Antibody variants against a DUF4926 domain-containing protein

A histidine on a beta strand is the landmark of the site we are looking at. It belongs to our target, a DUF4926 domain-containing protein, and offers an antibody both a ring to lean on and a backbone to pair with. The structures and binding effects that follow are plausible, but all are computed and none is measured.

Here is the target: MTLATCTGSKIACFEFMEDYHTTAITNQYITVITRDGIAWHVPVYDGDTYEVTDSDGNTAIFVV

And here is the starting antibody Fv: VH: EVQLVQSGAEVKKPGSSVKVSCKASGYTFTDRAISWVRQAPGQGLEWMGEIFPYDDYTYYAQKFQGRVTITADESTSTAYMELSSLRSEDTAVYYCARGKEPGQMLIGYWGQGTLVTVSS VL: NFMLTQPHSVSESPGKTVTISCTRSSGNIENYVVQWYQQRPGSAPTTVIYRWSNRASGVPDRFSGSIDSSSNSASLTISGLKTEDEADYYCQSLDVDILTLVFGGGTKLTVL

Folding the sequences together gives this model.
């Protein structure tokens, strides 16, 4: 079980420098699980970082 | 207004394939996942998989791995589900459904359904 | 890996209150989002409750969702029952280990 660290977020369910479980890791995406059991599909952004943007334009960034 | 409009009913022979379409409107197509859920007559709901059109990545339920292919065409705002090697047990209504938020595997809205009948 | 168990059917009279249970077989239900869907005969499902207790847009406030940690269950409660509430109801959660959406078996609500 690999952890992803949130290195920046304006999305409320993700907090800066908190760790989140991941269930699928590829060089193209990770699947990040929130504490309340919601899976997020987070594509690779720039090499070692993963980034998702919500409907309000807020982003969350992860490293593994 | 968000709409998911599916292709019409199909009758198929065992061993063949079916490809159901789901045309999305009322939002930016690449912003949300499209899931596929089926329901056999008189039975409950069964999730088959979903696609994130932004990067074309797909998740499949293990039961359907190898038989289902889910694709998306951004230029037409349309998702597709193709199920191969059809059997009578595959007779069902097939629904597409849109994710509630970008990135989430969480169903928000449902299409009208497509009846696929597999018979000899 | 888990199951969501619902009663096969429930019935109640117009104006009364009914509760439909959804029991999770493993893992604490408070840690895994539950959604509820209504499916009227011949129609596609619609989302009525998201994230345990939040009503979807346009859903009457007589529909409510809750959880009970001691029985490890979620519940859909419908008060002031109307004949139009007669439908099949499904609960649903994500199996985070295999990334698969899991539905309960469904409950047929009859309004007599």
């Amino acid at each position: 079980m690999t952890l992803a660290t949130c290195t920046g977020s304006k999305i409320a369910c993700f907090e800066f420098m908190e760790d989140y479980h991941t269930t699928a890791i590829t060089n193209q995406y990770i699947t990040v699980i929130t504490r309340d059991g919601i899976a997020w599909h987070v594509p690779v952004y720039d090499g070692d970082t993963y980034e998702v943007t919500d409907s309000d334009g807020n982003t969350a960034i992860f490293v593994v | 207004e968000v709409q998911l409009v599916q292709s019409g009913a199909e009758v198929k022979k065992p061993g063949s394939s079916v490809k159901v379409s789901c045309k999305a409107s009322g939002y930016t197509f690449t912003d949300r996942a499209i899931s596929w859920v089926r329901q056999a007559p008189g039975q409950g709901l069964e999730w088959m998989g979903e696609i994130f059109p932004y990067d074309d990545y797909t998740y499949y339920a293990q039961k359907f791995q190898g038989r289902v292919t889910i694709t998306a065409d951004e230029s037409t705002s349309t998702a597709y589900m193709e199920l191969s090697s059809l059997r009578s047990e595959d007779t069902a209504v097939y629904y597409c459904a849109r994710g509630k938020e970008p990135g989430q595997m969480l169903i928000g809205y449902w299409g009208q359904g497509t009846l696929v009948t597999v018979s000899s | 890996n888990f199951m969501l168990t619902q009663p096969h059917s429930v019935s109640e009279s117009p104006g009364k209150t009914v509760t439909i249970s959804c029991t999770r077989s493993s893992g604490n239900i408070e840690n895994y989002v539950v959604q509820w869907y209504q499916q009227r005969p011949g129609s596609a499902p619609t989302t009525v409750i998201y994230r345990w207790s939040n009503r979807a847009s346009g859903v009457p406030d007589r529909f409510s969702g809750s959880i009970d940690s001691s029985s490890n269950s979620a519940s859909l409660t419908i008060s002031g029952l109307k004949t139009e509430d007669e439908a099949d109801y499904y609960c649903q959660s994500l199996d985070v280990d295999i990334l698969t959406l899991v539905f309960g078996g469904g409950t047929k609500l009859t309004v007599l």

Numbering runs sequentially along each chain, and antibody residues are marked VH or VL. Our histidine is target His41, surrounded at the start by VH Phe52, Asp55, Tyr57 and Tyr59 of CDR-H2. In CDR-H3, VH Gly103 and Met105 form backbone hydrogen bonds with target His41 and Ala39. The light chain continues that pairing at target Gly37 and Asp36, and VL Arg51 makes a salt bridge to the aspartate. Each candidate is made from the best design so far and compared with it.

We begin with VH R32H + VL V96L, which ranks lower than the start. VH Arg32, in CDR-H1, only grazes target Ser55, while VL Val96, in CDR-L3, rests against target Ile33 and Gly37. The mutant cannot be placed reliably on the target, so we have no new contacts to explain the result.

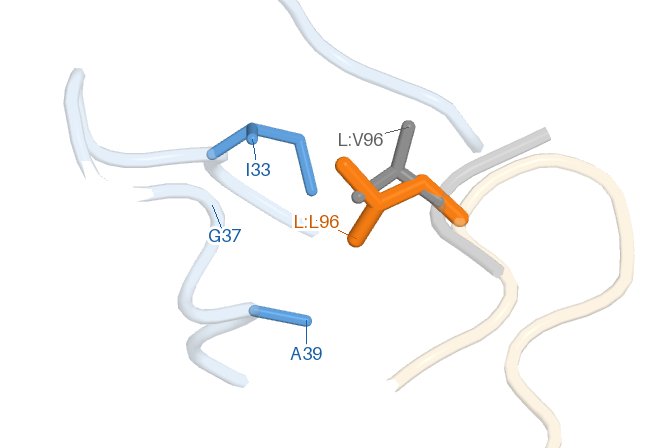
VL V96L is shown near target Ile33, Gly37 and Ala39, with the old side chain gray, the new one orange and the target's residues blue. These views use one predicted model apiece and draw its polar contacts as dashes; the text goes by what most predictions agree on, which may be fewer bonds.

Next comes VL V33A, which is predicted to stabilize the complex greatly. This CDR-L1 valine bonds through its backbone to target Asp36 and presses against both Asp36 and Ile38. Alanine keeps the hydrogen bond and the Ile38 contact. Where two backbones come this close, a branched side chain probably crowds the fit, and a methyl group is enough. We carry VL Ala33 forward.

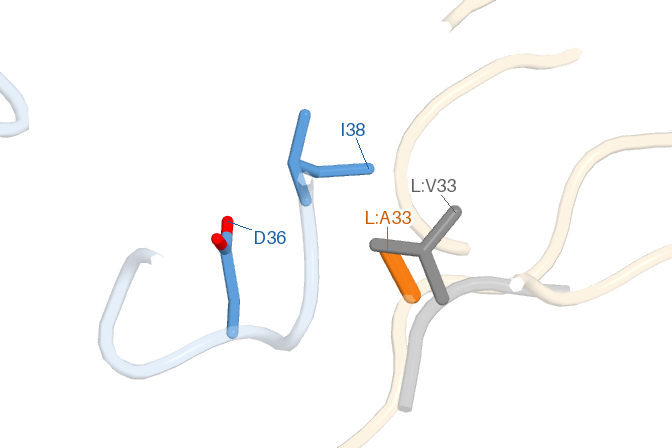
VL V33A is shown with target Asp36 and Ile38.

With VL Y32F, the ranking is essentially unchanged. Tyrosine and phenylalanine both just brush target Asp36 and Gly37 from CDR-L1, which suggests that the hydroxyl does little here. We keep the tyrosine.

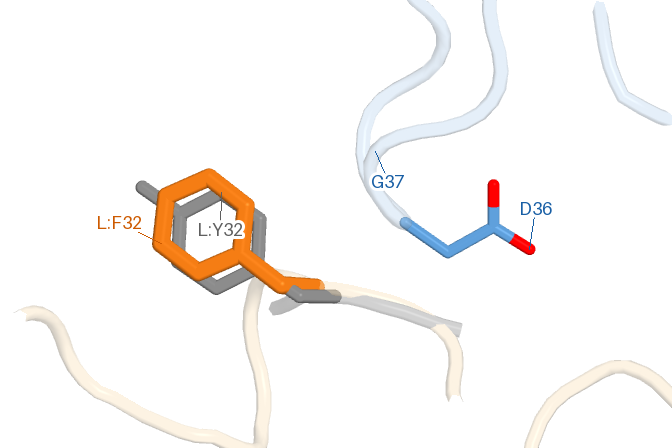
VL Y32F appears beside target Asp36 and Gly37.

VH R32Y + VH Q104E gives a better predicted binder. Tyrosine at VH 32 skims target Ser55 as arginine does, and glutamate at VH 104, in CDR-H3, lies against target Ile38 and Trp40 as glutamine does. Elsewhere, VL Ala33 settles against target Asp36. The pair makes the antibody more negative, which may matter, but such similar contacts neither explain the gain nor tell us which mutation supplies it. Both join the best design so far.

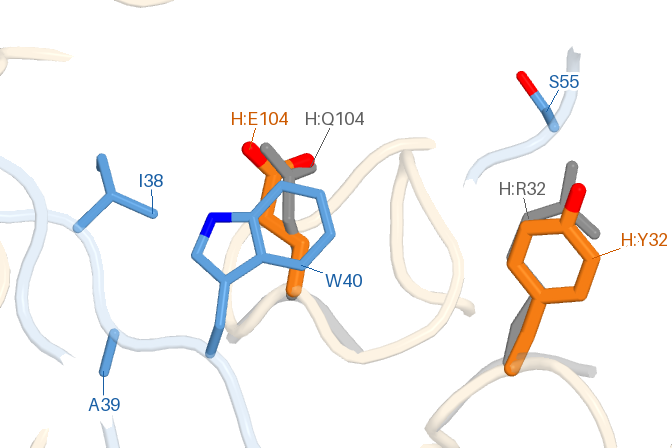
VH Q104E and VH R32Y are drawn with target Ile38, Ala39, Trp40 and Ser55.

Now take VH Y59Q + VH G103Y, which ranks about level with that design. Tyrosine at VH 103 preserves glycine's backbone bond to target His41 and adds packing against His41, Pro43 and Val52. Glutamine at VH 59, however, gives up the old tyrosine's hydrogen bonds to target Thr31 and His41, and VH Tyr57 loses its bond to target Tyr29. Gain and loss may cancel, and neither mutation is kept.

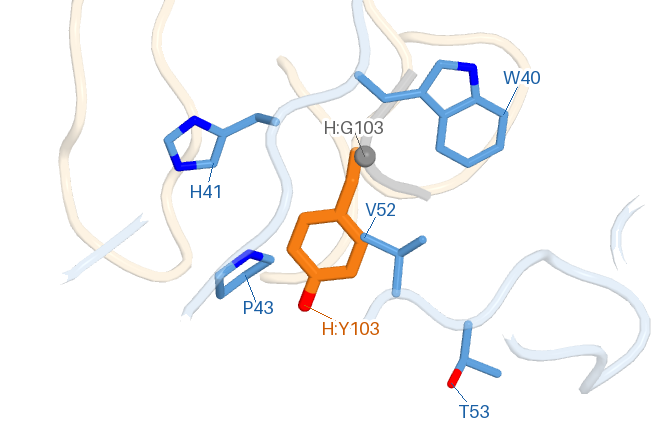
VH G103Y is shown among target Trp40, His41, Pro43 and Val52.

The candidate VH Y32Q + VH E101D is predicted to destabilize the complex severely. Glutamine at VH 32 loses only a glancing contact. In CDR-H3, VH Glu101 touches target Trp40 and hydrogen-bonds to the side chain and backbone of target Ser55, and the shorter aspartate manages all of this too. CDR-H2 rearranges, though: despite some new contacts there, VH Asp55 lets go of target His41 and VH Tyr57 loses its bond to target Tyr29. Perhaps the shorter reach shifts the whole antibody, but the local contacts do not account for so large a drop.

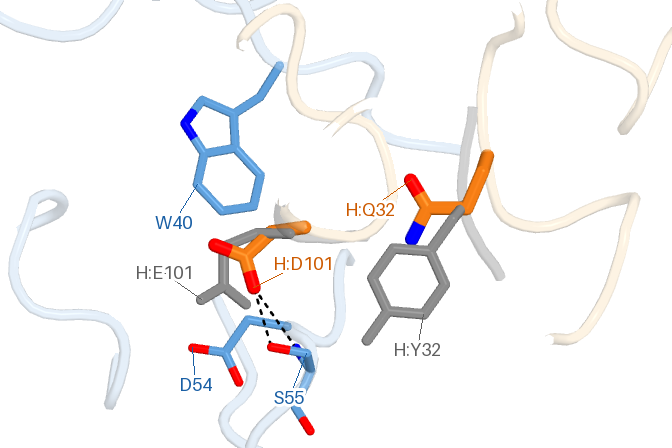
VH E101D and VH Y32Q appear with target Trp40, Asp54 and Ser55.

VH M105V + VL L94S ranks far lower. Valine at VH 105 retains methionine's backbone bond and packing with target Ala39. The visible change is in CDR-L3, where VL Leu94 covers target Ile38 and Ala39 but serine hardly reaches Gly37 and Ile38. VL Leu99 also parts from target Thr23. Uncovering a hydrophobic patch is a likely cost, although we cannot separate the two mutations.

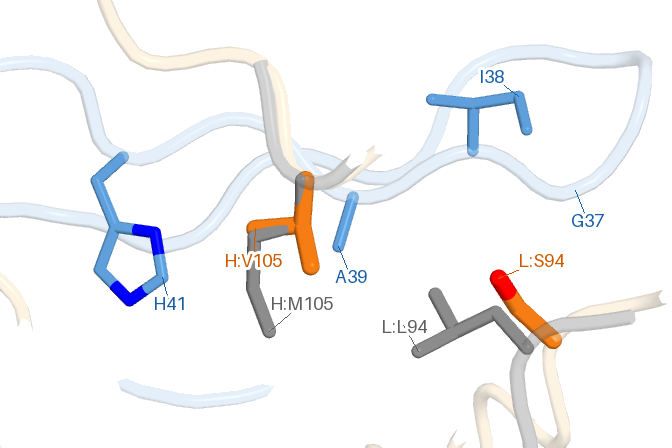
VH M105V and VL L94S are shown along target Gly37, Ile38, Ala39 and His41.

VH Y54K leaves predicted binding about where it is. In the best design so far, this CDR-H2 tyrosine bonds to the backbone of target His41 and leans on His41 and Pro43, whereas lysine finds no lasting contact. So contacts that look useful can apparently be dispensable. With nothing gained, the tyrosine stays.

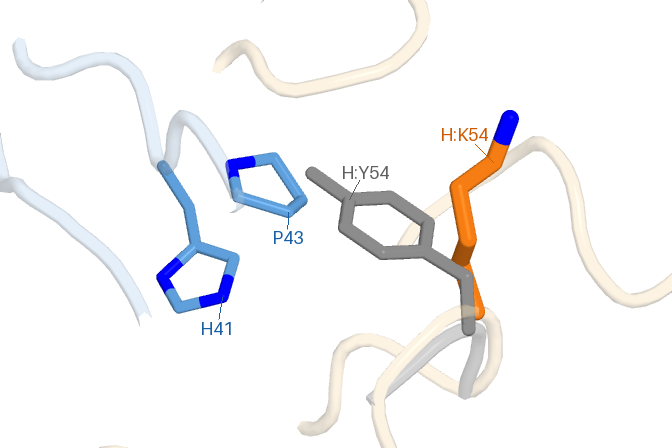
VH Y54K is drawn beside target His41 and Pro43.

VH Y54L + VH E104R makes a much poorer predicted binder. Leucine at VH 54 keeps only a faint touch on target Pro43, but we have just seen lysine lose more without penalty, so suspicion falls on VH Arg104. It still lies against target Ile38 and Trp40, yet its neighbors lose packing: VH Glu101 with target Trp40, VH Leu106 with target Ile38, and VL Ala33 with target Asp36. A longer side chain of opposite charge plausibly unsettles this cluster.

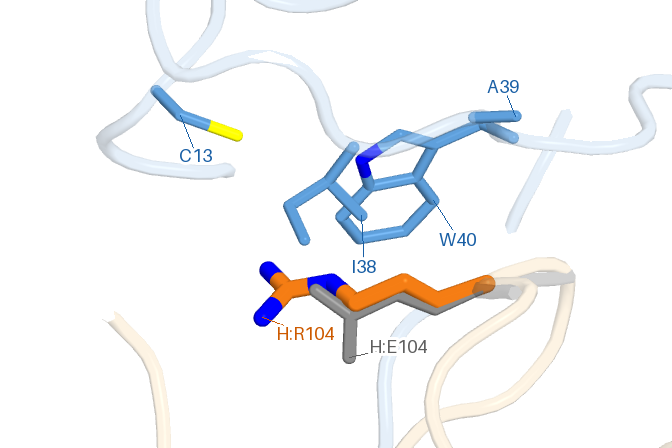
VH E104R is shown with target Cys13, Ile38, Ala39 and Trp40.

Turning to VL A33N + VL W52N, we get a far lower ranking. Asparagine at VL 33 keeps alanine's contacts and even adds hydrogen bonds to target Asp36. Meanwhile, in CDR-L2, the tryptophan lying against that aspartate gives way to an asparagine with no stable contact. The new bonds may not repay the cost of taking polar groups out of water, and either crowding at VL 33 or the missing ring could add to the loss.

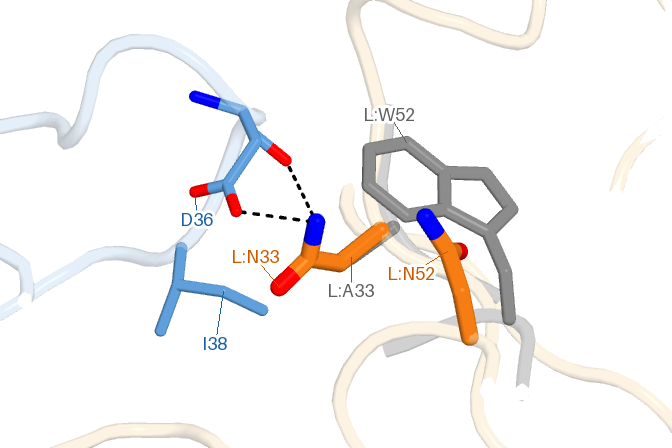
VL A33N and VL W52N appear with target Asp36 and Ile38.

VH D55Y + VL V96I is predicted to destabilize the complex. Tyrosine at VH 55 trades aspartate's hydrogen bond to target His41 for contacts with target Gln28, Tyr29 and Pro43. VH Glu50 picks up the histidine, but VH Tyr57 and Tyr59 lose their bonds to target Tyr29 and Thr31. Isoleucine at VL 96 holds target Ile33 and loses Gly37. Extra bulk at either position may displace more than it adds.

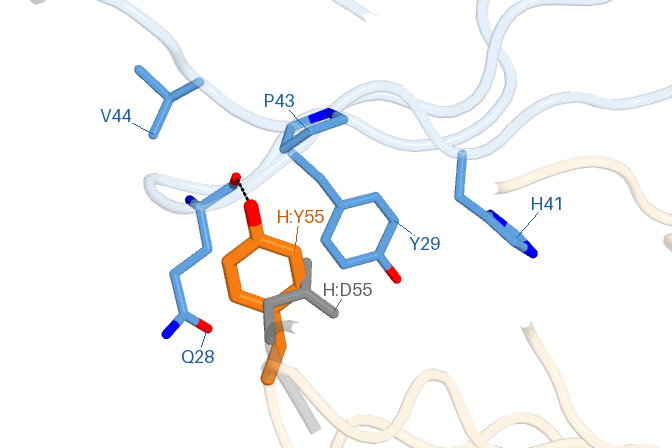
VH D55Y is drawn among target Gln28, Tyr29, His41 and Pro43.

With VH P102D + VL V96Y, we have a far poorer predicted binder. VH Pro102, in CDR-H3, lies along target Thr53, Asp54 and Ser55. Aspartate loses the serine contact, removes proline's rigidity and puts a negative charge against target Asp54. Tyrosine at VL 96 stays on target Ile33 and reaches Thr23, but leaves Gly37. Charge repulsion, a looser loop and an oversized ring are all reasonable suspects.

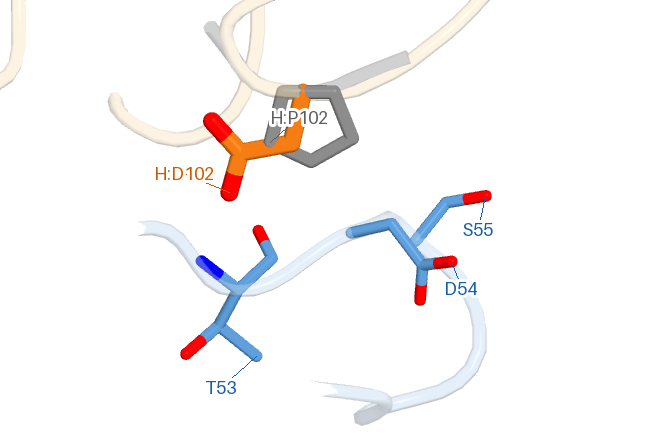
VH P102D is shown against target Thr53, Asp54 and Ser55.

On its own, VL L94Y ranks lower. Leucine contacts target Ile38 and Ala39, and tyrosine retains only the alanine. Nearby, VL Val96 comes away from target Gly37, and VL Leu99 from target Thr31. Together with the serine candidate, this suggests a space suited to a medium-sized aliphatic side chain.

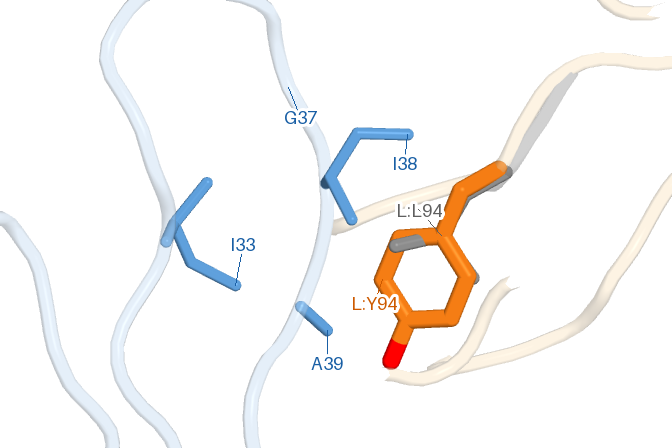
VL L94Y appears near target Ile33, Gly37, Ile38 and Ala39.

VH A33I + VH Y57S is predicted to stabilize the complex. Alanine at VH 33, in CDR-H1, has no regular contact with the target, while isoleucine reaches target His41. Serine at VH 57 gives up tyrosine's contact with that histidine but still touches and hydrogen-bonds to target Tyr29. Around them, VH Glu50 takes over from VH Asp55 in bonding to the histidine, VH Phe52 gains target Tyr29, and VH Tyr59 loses its bond to target Thr31. One side chain growing as another shrinks may let the loops fit more closely, though neither can take the credit alone. We carry both forward.

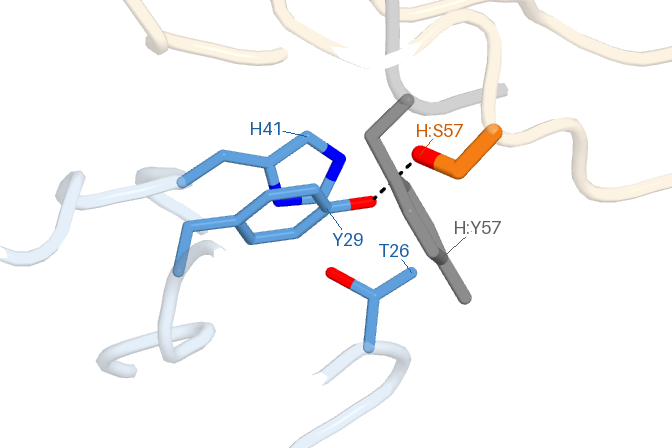
VH Y57S is shown with target Thr26, Tyr29 and His41.

VH F52W + VH E101S ranks much lower than the best design so far. Tryptophan keeps phenylalanine's contacts with target Tyr29 and His41 and adds Pro43, although VH Tyr54 and Asp55 lose contacts with target Gln28 and Thr26. Serine at VH 101 removes a like charge near target Asp54 but forfeits glutamate's hydrogen bonds to target Ser55. Those bonds may be worth more than the repulsion costs, or the larger ring may disturb CDR-H2.

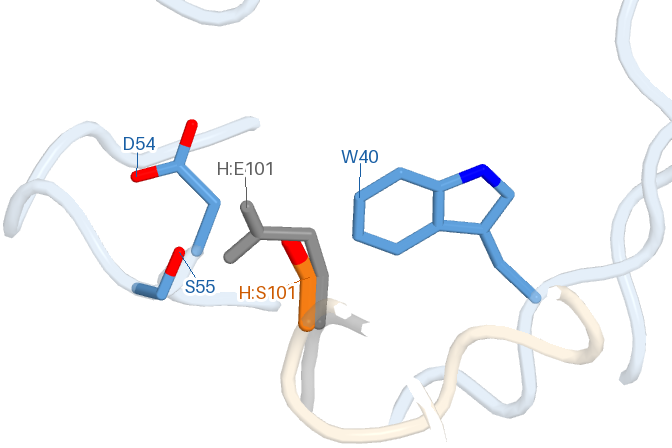
VH E101S is drawn with target Trp40, Asp54 and Ser55.

VL R51F is a poorer predicted binder. The CDR-L2 arginine forms a salt bridge with target Asp36, whereas phenylalanine simply rests against Asp36 and Ile38. A nonpolar ring cannot balance the carboxylate's charge, and the added packing seems not to compensate. The arginine stays.

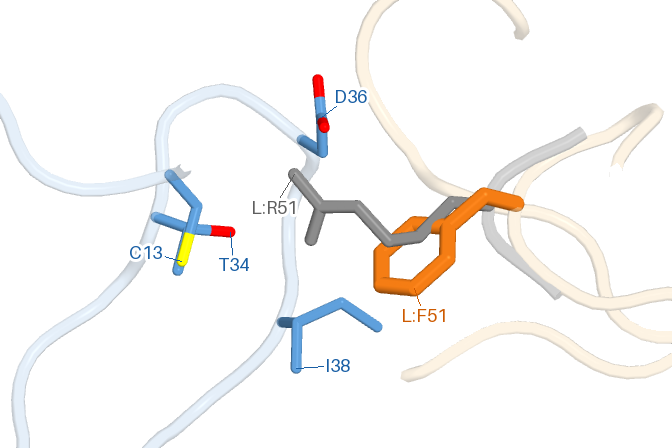
VL R51F appears among target Cys13, Thr34, Asp36 and Ile38.

The best design overall is therefore VH R32Y + VH A33I + VH Y57S + VH Q104E + VL V33A. It ranks far higher than the start, and its interface is modelled with confidence.

Here is its sequence: VH: EVQLVQSGAEVKKPGSSVKVSCKASGYTFTDYIISWVRQAPGQGLEWMGEIFPYDDSTYYAQKFQGRVTITADESTSTAYMELSSLRSEDTAVYYCARGKEPGEMLIGYWGQGTLVTVSS VL: NFMLTQPHSVSESPGKTVTISCTRSSGNIENYAVQWYQQRPGSAPTTVIYRWSNRASGVPDRFSGSIDSSSNSASLTISGLKTEDEADYYCQSLDVDILTLVFGGGTKLTVL

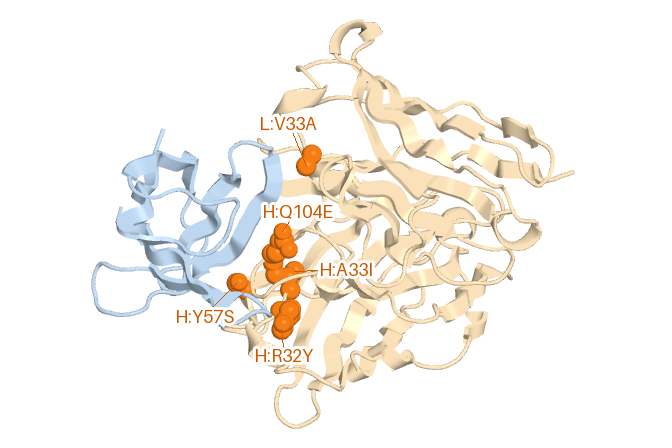
The whole final complex shows the target in pale blue and the antibody in pale orange, with side chains that differ from the start as orange spheres.

So what does this target want from a binder? The predictions favor close backbone pairing along target Asp36 to His41, supplied by VL Ala33, VH Met105 and VH Gly103. The clearest preferences, each resting on a single mutation, are a small side chain at VL 33, a positive partner for target Asp36 at VL 51, and leucine over tyrosine at VL 94 to cover target Ile38 and Ala39.

The remaining advice comes mostly from paired mutations and is less certain. Around target His41 and Tyr29, the predictions favor a hydrophobic isoleucine at VH 33 together with a small polar serine at VH 57, alongside VH Phe52 and the hydrogen bond from VH Glu50. In CDR-H3, they favor glutamate at VH 101 reaching target Ser55, proline at VH 102 beside target Asp54, and glutamate over arginine at VH 104. They weigh against enlarging VL Val96, removing the ring of VL Trp52, or placing another acid at VH 102. Across the site, they favor side chains that fit the available space, since added bulk or extra hydrogen bonds alone do not ensure a better predicted binder.